# Binding a helical face of a bacterial tRNA-specific adenosine deaminase

This site mixes greasy and charged chemistry: leucines and aromatic rings lie beside arginine, glutamate and glutamine, mostly on helices. A binder has to cover the hydrophobic surface without stranding the polar groups around it.

The target enzyme: MTEGVTLASLTDEYWMGRALALAAQAGEQGEVPVGALLIRDNMVLGEGFNQPISSHDPTAHAEILALRAAAKSTNNYRLPNSCLYVTIEPCAMCAGAIVHARVERVVFGASEPKAGAVCSHLALFDQAQLNHLVQWQSGLMADQATELMQQFFSRRRSEKKAAKLQAAKKPHQE

The starting 77-residue minibinder: MSIAQKIAFQEVLALQRMNLDEFKSPKELESMIKEIKSLKKDYEEQKKKSSDPDFYTEIIKELDDILKRFKEKLASR

Structure prediction before any mutation:
Amino acid sequence: MTEGVTLASLTDEYWMGRALALAAQAGEQGEVPVGALLIRDNMVLGEGFNQPISSHDPTAHAEILALRAAAKSTNNYRLPNSCLYVTIEPCAMCAGAIVHARVERVVFGASEPKAGAVCSHLALFDQAQLNHLVQWQSGLMADQATELMQQFFSRRRSEKKAAKLQAAKKPHQE
Amino acid sequence: MSIAQKIAFQEVLALQRMNLDEFKSPKELESMIKEIKSLKKDYEEQKKKSSDPDFYTEIIKELDDILKRFKEKLASR
């Protein structure tokens, strides 16, 4: 009996691993750790990691940055026959951008119950107009995506606790 | 293992398990070779920064073996 392992599934695992590495970069910079890659023909068209704080840009999500980079590198805002890998389920803003870019397929890791617009809070790809259908799958390397998120928020809580303790130890305020 | 090390290990495992006969064209193999070379460069940089450089030495060795497999497959087509 075959185990159902295919080249396509191993390629998806590889690219999700690369997206997770980008997510880790975001976390190292104090950003919520989300990473994204846009792939066509086994080539990276664009990549991004979450950086709305450092960019002062509320739209600077990993997916948006990956789409912008790919559009710039191909001189086309439409990105047909491409696959977007993203570590966390896209929100409504990013799902809308993915449809506008004519991305063929989205693979994501962990679901986002509050803001996820693919299969959690909304089902935007299933509700998109008939002018473009985005294929999608969830759950790929979701445990690793979740672990990055948990480590990020745990580290931030520890940093806040340490800062409060240092402030309480000061003998006088300046 | 750190999460960064787990990610590196899983990338190598995925590449090692690929059946190279299933690639449809030489162009796809060429693209993957370029990608794996770029990945190797990234892990050479991470080795310099890591508290566990021996782990990345092993990853780089595995990527070299993978590159050899892909290059040999490309040459045979």
């Amino acid at each position: 009996m075959t185990e159902g392992v295919t080249l396509a599934s191993l390629t998806d695992e590889y690219w999700m691993g690369r997206a997770l590495a980008l997510a880790a970069q975001a976390g190292e910079q104090g950003e919520v750790p989300v990473g994204a890659l846009l792939i066509r023909d086994n080539m990276v068209l664009g990549e991004g990691f979450n950086q709305p704080i450092s960019s002062h840009d509320p739209t600077a999500h990993a997916e948006i940055l990956a789409l912008r980079a790919a559009a710039k590198s191909t001189n086309n805002y439409r990105l047909p026959n491409s696959c977007l890998y993203v570590t966390i389920e896209p929100c409504a803003m990013c799902a809308g951008a993915i449809v506008h870019a004519r991305v063929e397929r989205v693979v994501f890791g962990a679901s986002e119950p509050k803001a996820g617009a693919v299969c959690s809070h909304l089902a935007l790809f299933d509700q998109a107009q008939l002018n473009h259908l985005v294929q999608w799958q969830s759950g790929l390397m979701a445990d690793q995506a979740t672990e990055l998120m948990q480590q990020f928020f745990s580290r931030r809580r520890s940093e806040k606790k340490a800062a409060k303790l240092q402030a309480a130890k000061k003998p006088h305020q300046e | 293992m750190s999460i960064a090390q787990k990610i590196a290990f899983q990338e190598v495992l995925a590449l090692q398990r690929m059946n190279l006969d299933e690639f449809k064209s030489p162009k796809e193999l060429e693209s993957m070779i370029k990608e794996i070379k770029s990945l190797k460069k990234d892990y050479e940089e991470q080795k310099k920064k890591s508290s566990d450089p021996d782990f990345y030495t092993e990853i780089i060795k595995e990527l070299d073996d993978i590159l050899k497999r892909f290059k040999e497959k490309l040459a045979s087509r």

The binder's first helix runs past target Tyr14, the following loop covers target Leu7, and the second helix meets target Tyr14, Trp15 and Arg18. Every structure and outcome here comes from computation, with no affinity measured. Each variant is built on and compared with the reference, the best design so far. Mutations are always in the binder.

## 1. L15R+E35Q

Take L15R+E35Q: it is predicted to hurt binding badly. In the reference, binder Leu15 packs against target Tyr14, while binder Glu35 hydrogen-bonds to that tyrosine and pairs with target Arg18. The variant has no reliable docked structure. Adding a positive charge and removing a negative one near an arginine could be costly, but the two effects cannot be separated.

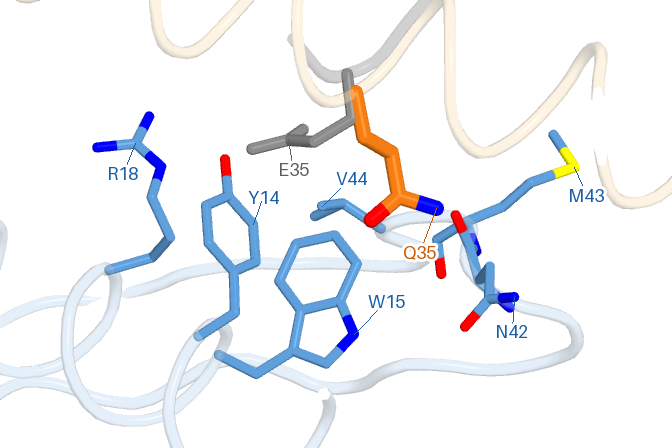
E35Q overlaid on the earlier pose near target Tyr14, Trp15 and Arg18, with the old side chain gray, the new one orange and target residues blue. Throughout, dashed lines are the polar contacts of just the one model drawn; the description keeps to bonds found in a majority of the models.

## 2. F23H+E28Y

With F23H+E28Y, binding is expected to fall far below the reference. Binder Phe23 rests on target Leu7, whereas binder Glu28 only grazes target Asn42. The model cannot place this variant with confidence. A more polar ring may cover leucine poorly, though the new tyrosine could also be responsible.

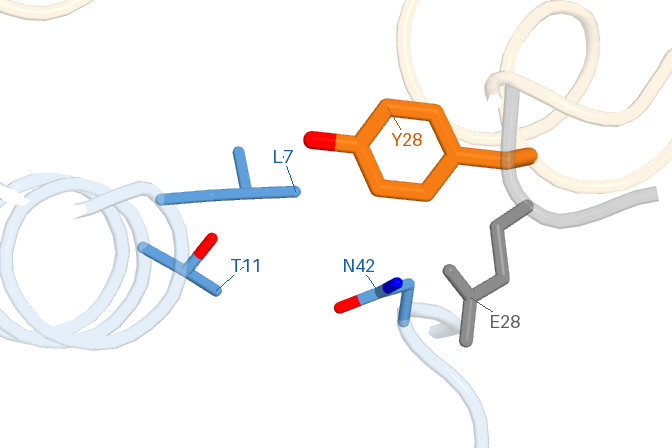
E28Y with target Leu7, Thr11 and Asn42.

## 3. I3M+R17E

Where I3M+R17E is made, predicted affinity drops steeply. Binder Ile3 lies against target Gln144, Glu147 and Leu148, and binder Arg17 against target Val5 and Leu10. No dependable pose remains. Arginine's long aliphatic stem can pack in a way glutamate may not reproduce, but neither mutation is isolated.

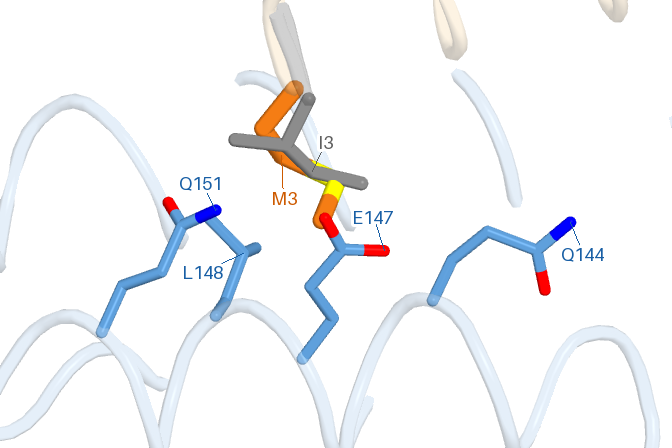
I3M overlaid on the earlier pose, with target Gln144, Glu147, Leu148 and Gln151.

## 4. E35N

The model says E35N strengthens the interface. Binder Asn35 trades the salt bridge to target Arg18 for a hydrogen bond, keeping the hydrogen bond to target Tyr14 and the packing on Tyr14 and Trp15. Binder Met18 now reaches target Thr11, and binder Ser31 hydrogen-bonds to the backbone of target Asn42. The shorter side chain may let the helix settle better, even though binder Glu28 approaches the like charge of target Asp41. This variant becomes the reference.

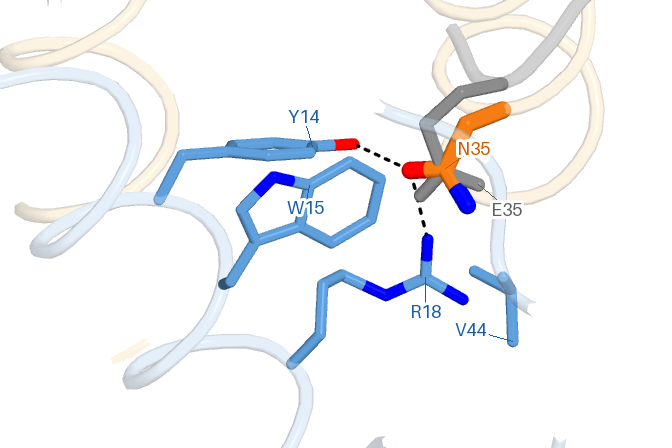
E35N with target Tyr14, Trp15 and Arg18.

## 5. M18L

For M18L, predicted binding is much lower. Binder Met18 spans target Leu7, Leu10 and Thr11, but leucine reaches only Leu10. Binder Asn35 also loses its hydrogen bond to target Tyr14. Hydrophobicity alone seems insufficient here; the patch probably needs methionine's reach and flexibility.

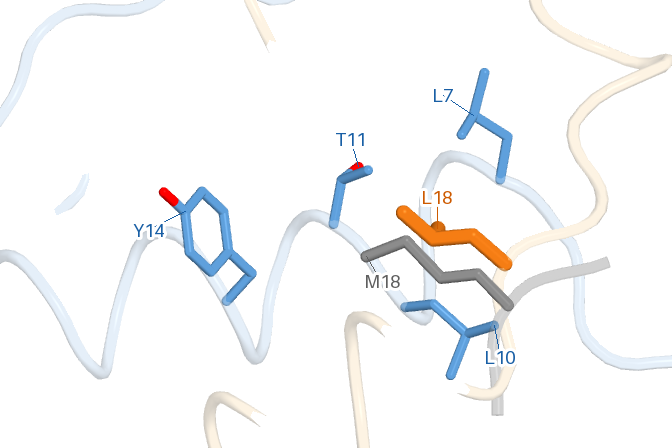
M18L with target Leu7, Leu10, Thr11 and Tyr14.

## 6. D21E+D65E

Consider D21E+D65E, which is predicted to weaken binding greatly. Neither position contacts the target consistently, before or after. Nearby contacts shift, however: binder Met18 leaves target Leu10, and binder Glu22 loses its hydrogen bond to the backbone of target Leu7. Binder Asp21 may help shape the loop, but direct contacts do not explain this result.

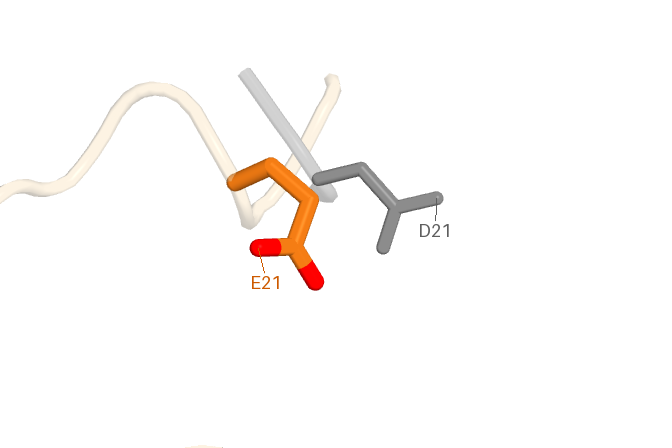
D21E, with no target residue close enough to be drawn.

## 7. N35Q

Once N35Q is introduced, binding is expected to decrease sharply. Binder Gln35 still touches target Trp15 and hydrogen-bonds to target Arg18, but loses both the packing and the hydrogen bond that asparagine makes with target Tyr14. The amide is the same, so the extra methylene presumably misplaces it. Glutamine may therefore have contributed to the first variant's loss too.

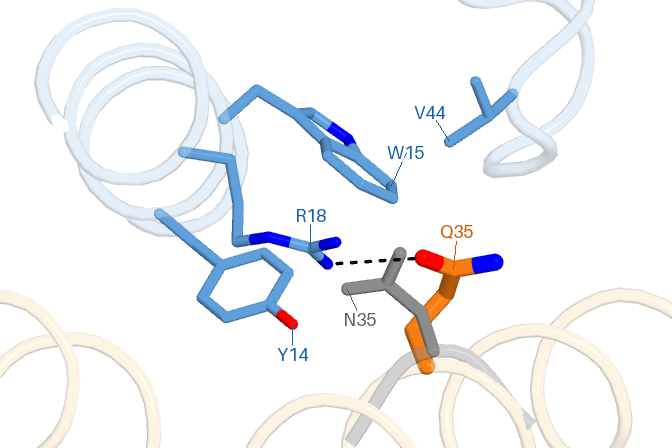
N35Q with target Tyr14, Trp15 and Arg18.

## 8. F23V

Where F23V is made, computed affinity plunges, and the binder has no convincing placement. Binder Phe23 contacts just target Leu7, yet valine cannot stand in for it. Together with the earlier histidine variant, this suggests a need for a large nonpolar side chain, whether to cover the leucine or to support the loop.

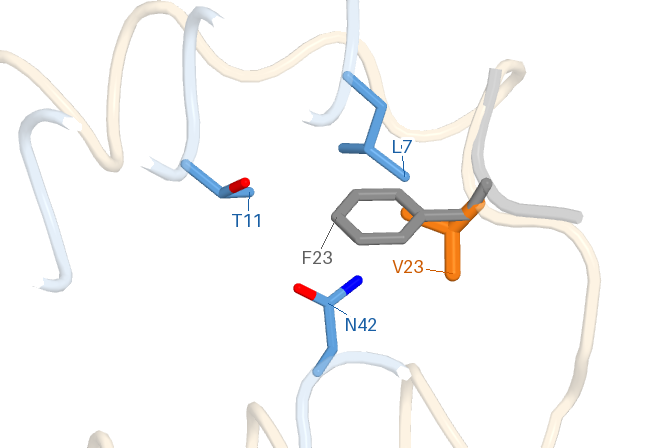
F23V with target Leu7, Thr11 and Asn42.

## 9. A14K

According to the model, A14K weakens the interface severely. Binder Lys14 keeps alanine's contact with target Tyr14 and adds a salt bridge to target Glu13. Meanwhile, binder Ile7 leaves target Gly17, binder Arg17 leaves target Val5, and the hydrogen bond from binder Ser31 disappears. An exposed ion pair often pays little, and apparently does not cover the cost of accommodating this long, charged side chain.

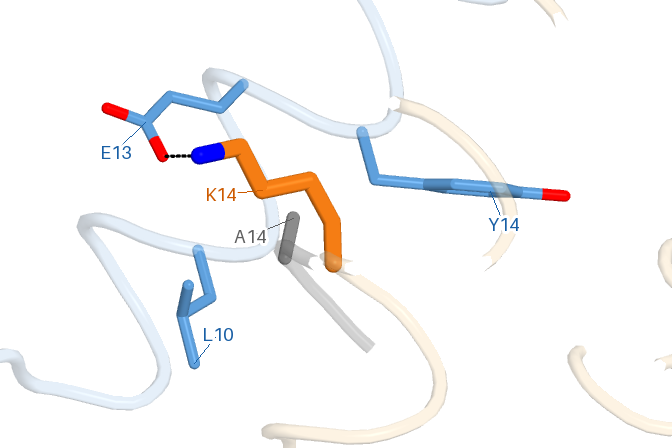
A14K with target Leu10, Glu13 and Tyr14.

## 10. S31Q+L39F

For S31Q+L39F, expected binding is far lower. In the reference, binder Ser31 hydrogen-bonds to the backbone of target Asn42 and touches Met43, while binder Leu39 lies against target Tyr14 and Arg18. Both replacements are larger, and no trustworthy complex emerges. Crowding along the second helix is plausible, at either position.

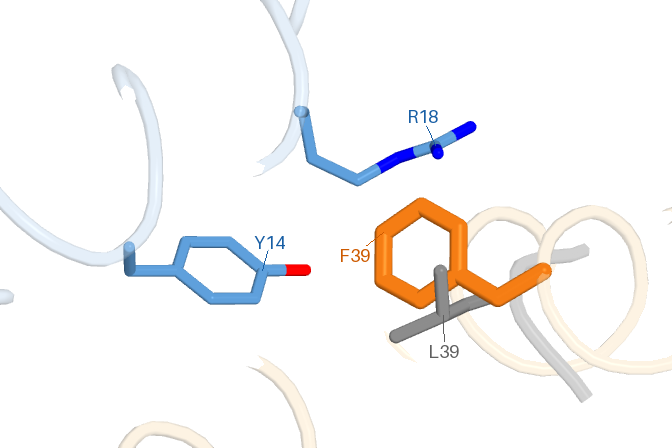
L39F with target Tyr14 and Arg18.

## 11. A14I+L20P

Now take A14I+L20P: it is predicted to help binding. Binder Ile14 packs on target Leu10, Glu13 and Tyr14, where alanine reaches only the tyrosine. Binder position 20 makes no lasting target contact with either side chain, though proline could stiffen the loop. Binder Ile7 gains target Ala21, binder Ile3 loses target Gln144 and Glu147, and binder Asn35 now hydrogen-bonds to the backbone of target Asn42. Broader nonpolar packing is an attractive explanation, but the credit belongs to the pair. Both mutations join E35N in the reference.

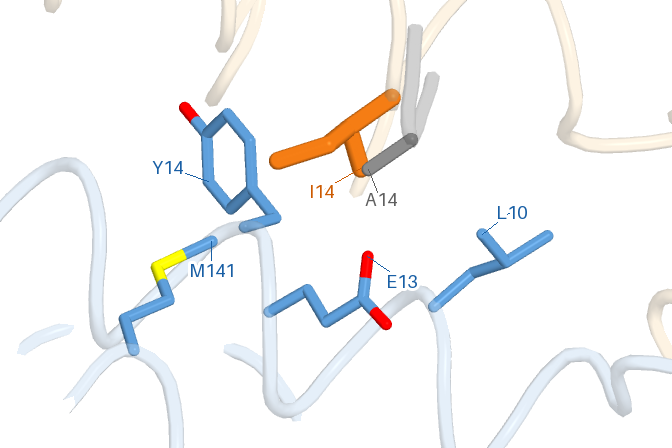
A14I with target Leu10, Glu13, Tyr14 and Met141.

## 12. M32F+E44K

With M32F+E44K, binding is expected to decrease. Binder Phe32 extends methionine's contact with target Tyr14 to include Trp15 and Asn42, while binder position 44 stays off the interface. The added contacts do not account for the decline. The rigid ring may fit awkwardly, or the charge reversal may act indirectly.

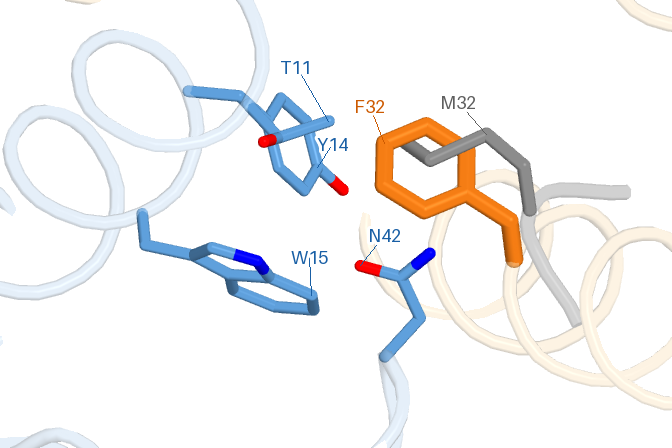
M32F with target Thr11, Tyr14, Trp15 and Asn42.

## 13. N35M

Where N35M is made, modelled affinity falls a long way, and the docking becomes uncertain. Binder Asn35 sits against target Tyr14 and Trp15 while bonding to the Asn42 backbone. Methionine is longer and cannot supply that hydrogen bond. Despite its aromatic neighbours, this position appears to prefer a short polar group.

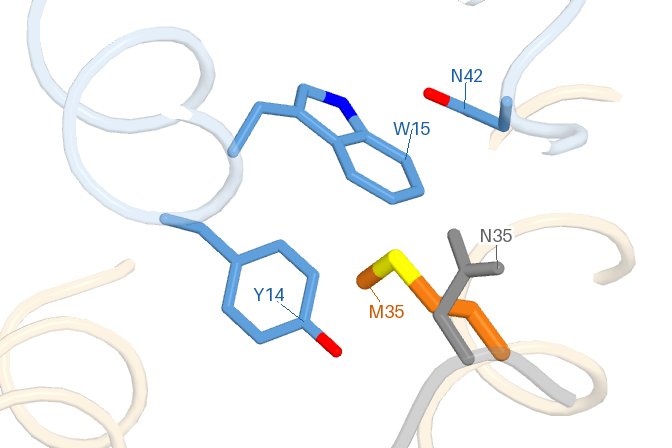
N35M with target Tyr14, Trp15 and Asn42.

## 14. I14V+E22F

The model has I14V+E22F weakening the interface drastically. Valine trims a methyl group from binder Ile14, which touches target Leu10, Glu13 and Tyr14. Phenylalanine replaces binder Glu22, a loop residue lying against target Leu7. Without a credible pose, this variant alone cannot show which mutation matters.

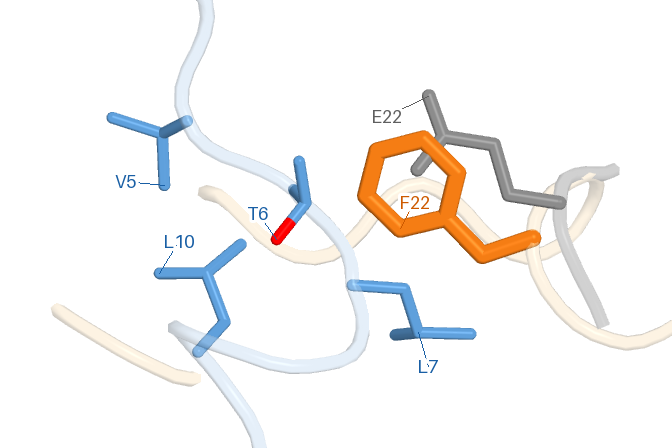
E22F overlaid on the earlier pose, with target Val5, Thr6, Leu7 and Leu10.

## 15. R17Q

For R17Q, predicted binding is much weaker, and no well-defined complex results. Binder Arg17 packs on target Val5 and Leu10 without forming a salt bridge. Glutamine may be too short for that job, although the lost charge could also matter. Either reading fits the earlier variant carrying glutamate here.

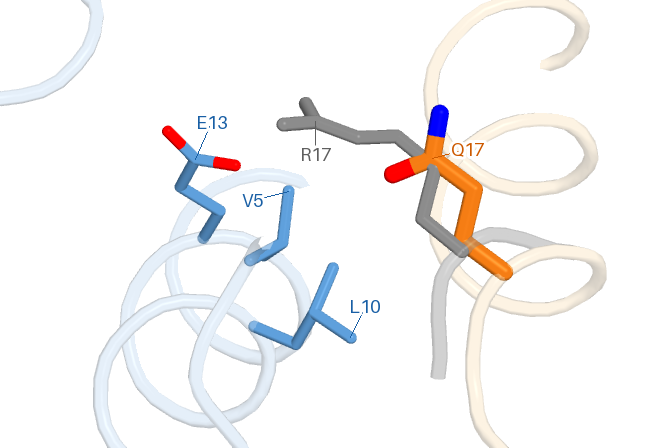
R17Q with target Val5, Leu10 and Glu13.

## 16. I14V

Consider I14V alone: it leaves predicted binding about the same. Binder Val14 retains the contacts with target Leu10, Glu13 and Tyr14, so a compact branched side chain seems sufficient. Elsewhere, binder Ile3 regains target Glu147, and binder Gln10 loses its hydrogen bond to target Gln144. This points to E22F as the likely problem in the earlier pair. The reference keeps isoleucine.

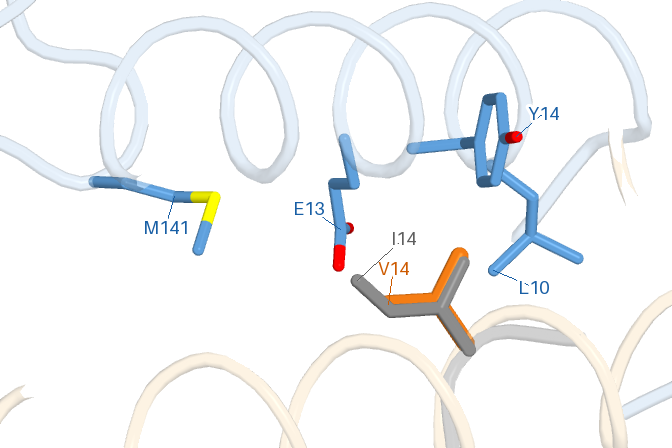
I14V with target Leu10, Glu13, Tyr14 and Met141.

## 17. N35L+D42Y

Once N35L+D42Y is introduced, binding is expected to drop far below the reference. Leucine cannot make binder Asn35's hydrogen bond to the target Asn42 backbone, and tyrosine cannot make binder Asp42's salt bridge to target Arg18. The model finds no secure binding mode. The loss agrees with a polar preference at position 35, though either mutation could cause it.

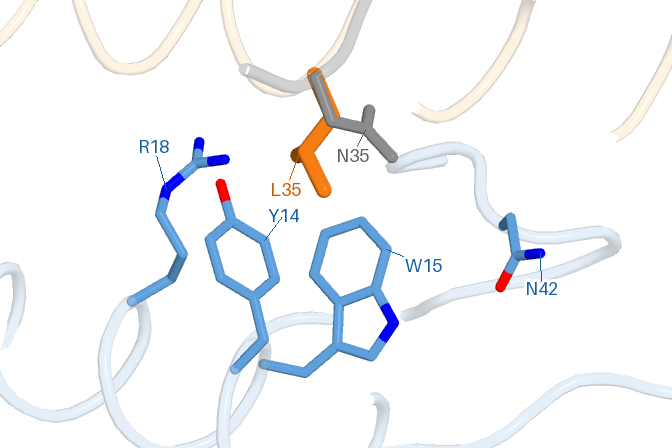
N35L with target Tyr14, Trp15, Arg18 and Asn42.

## The resulting design

The best design is variant 11, carrying A14I+L20P+E35N. Its interface is modelled with confidence, and it is predicted to bind far better than the starting design.

Its sequence: MSIAQKIAFQEVLILQRMNPDEFKSPKELESMIKNIKSLKKDYEEQKKKSSDPDFYTEIIKELDDILKRFKEKLASR

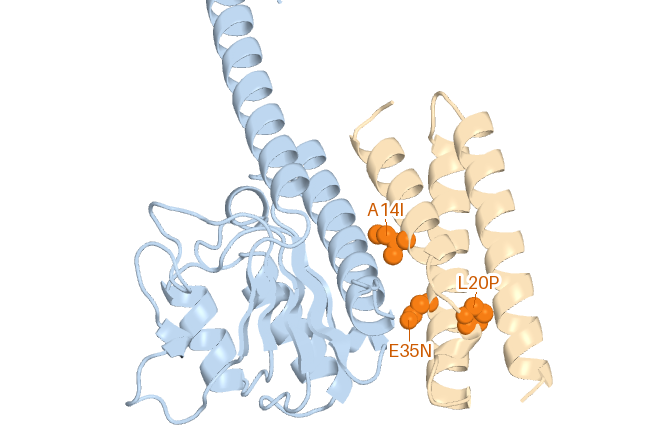
The final complex, with the target pale blue, the binder pale orange and side chains that differ from the start as orange spheres.

## What this target wants

The predictions favor close packing around target Tyr14, which binder Glu11, Ile14, Leu15, Met18, Met32 and Asn35 all touch. Binder position 14 takes isoleucine or valine about equally well, at least alongside Pro20. Position 35 does best with asparagine, a short amide that fits beside target Tyr14 and Trp15 and can still hydrogen-bond.

Over target Val5, Leu7 and Leu10, the model favors reach and bulk: arginine at binder position 17, methionine at 18 and phenylalanine at 23. At the edges, binder Lys6 and Asp42 pair with target Glu147 and Arg18, though neither salt bridge is tested alone.

The predictions argue against shortening those three long or bulky side chains, and against lysine at binder position 14, glutamine or methionine at 35, and probably phenylalanine at 22. They also urge caution with conservative mutations away from the interface, and with counting on added contacts, which do not always improve predicted binding.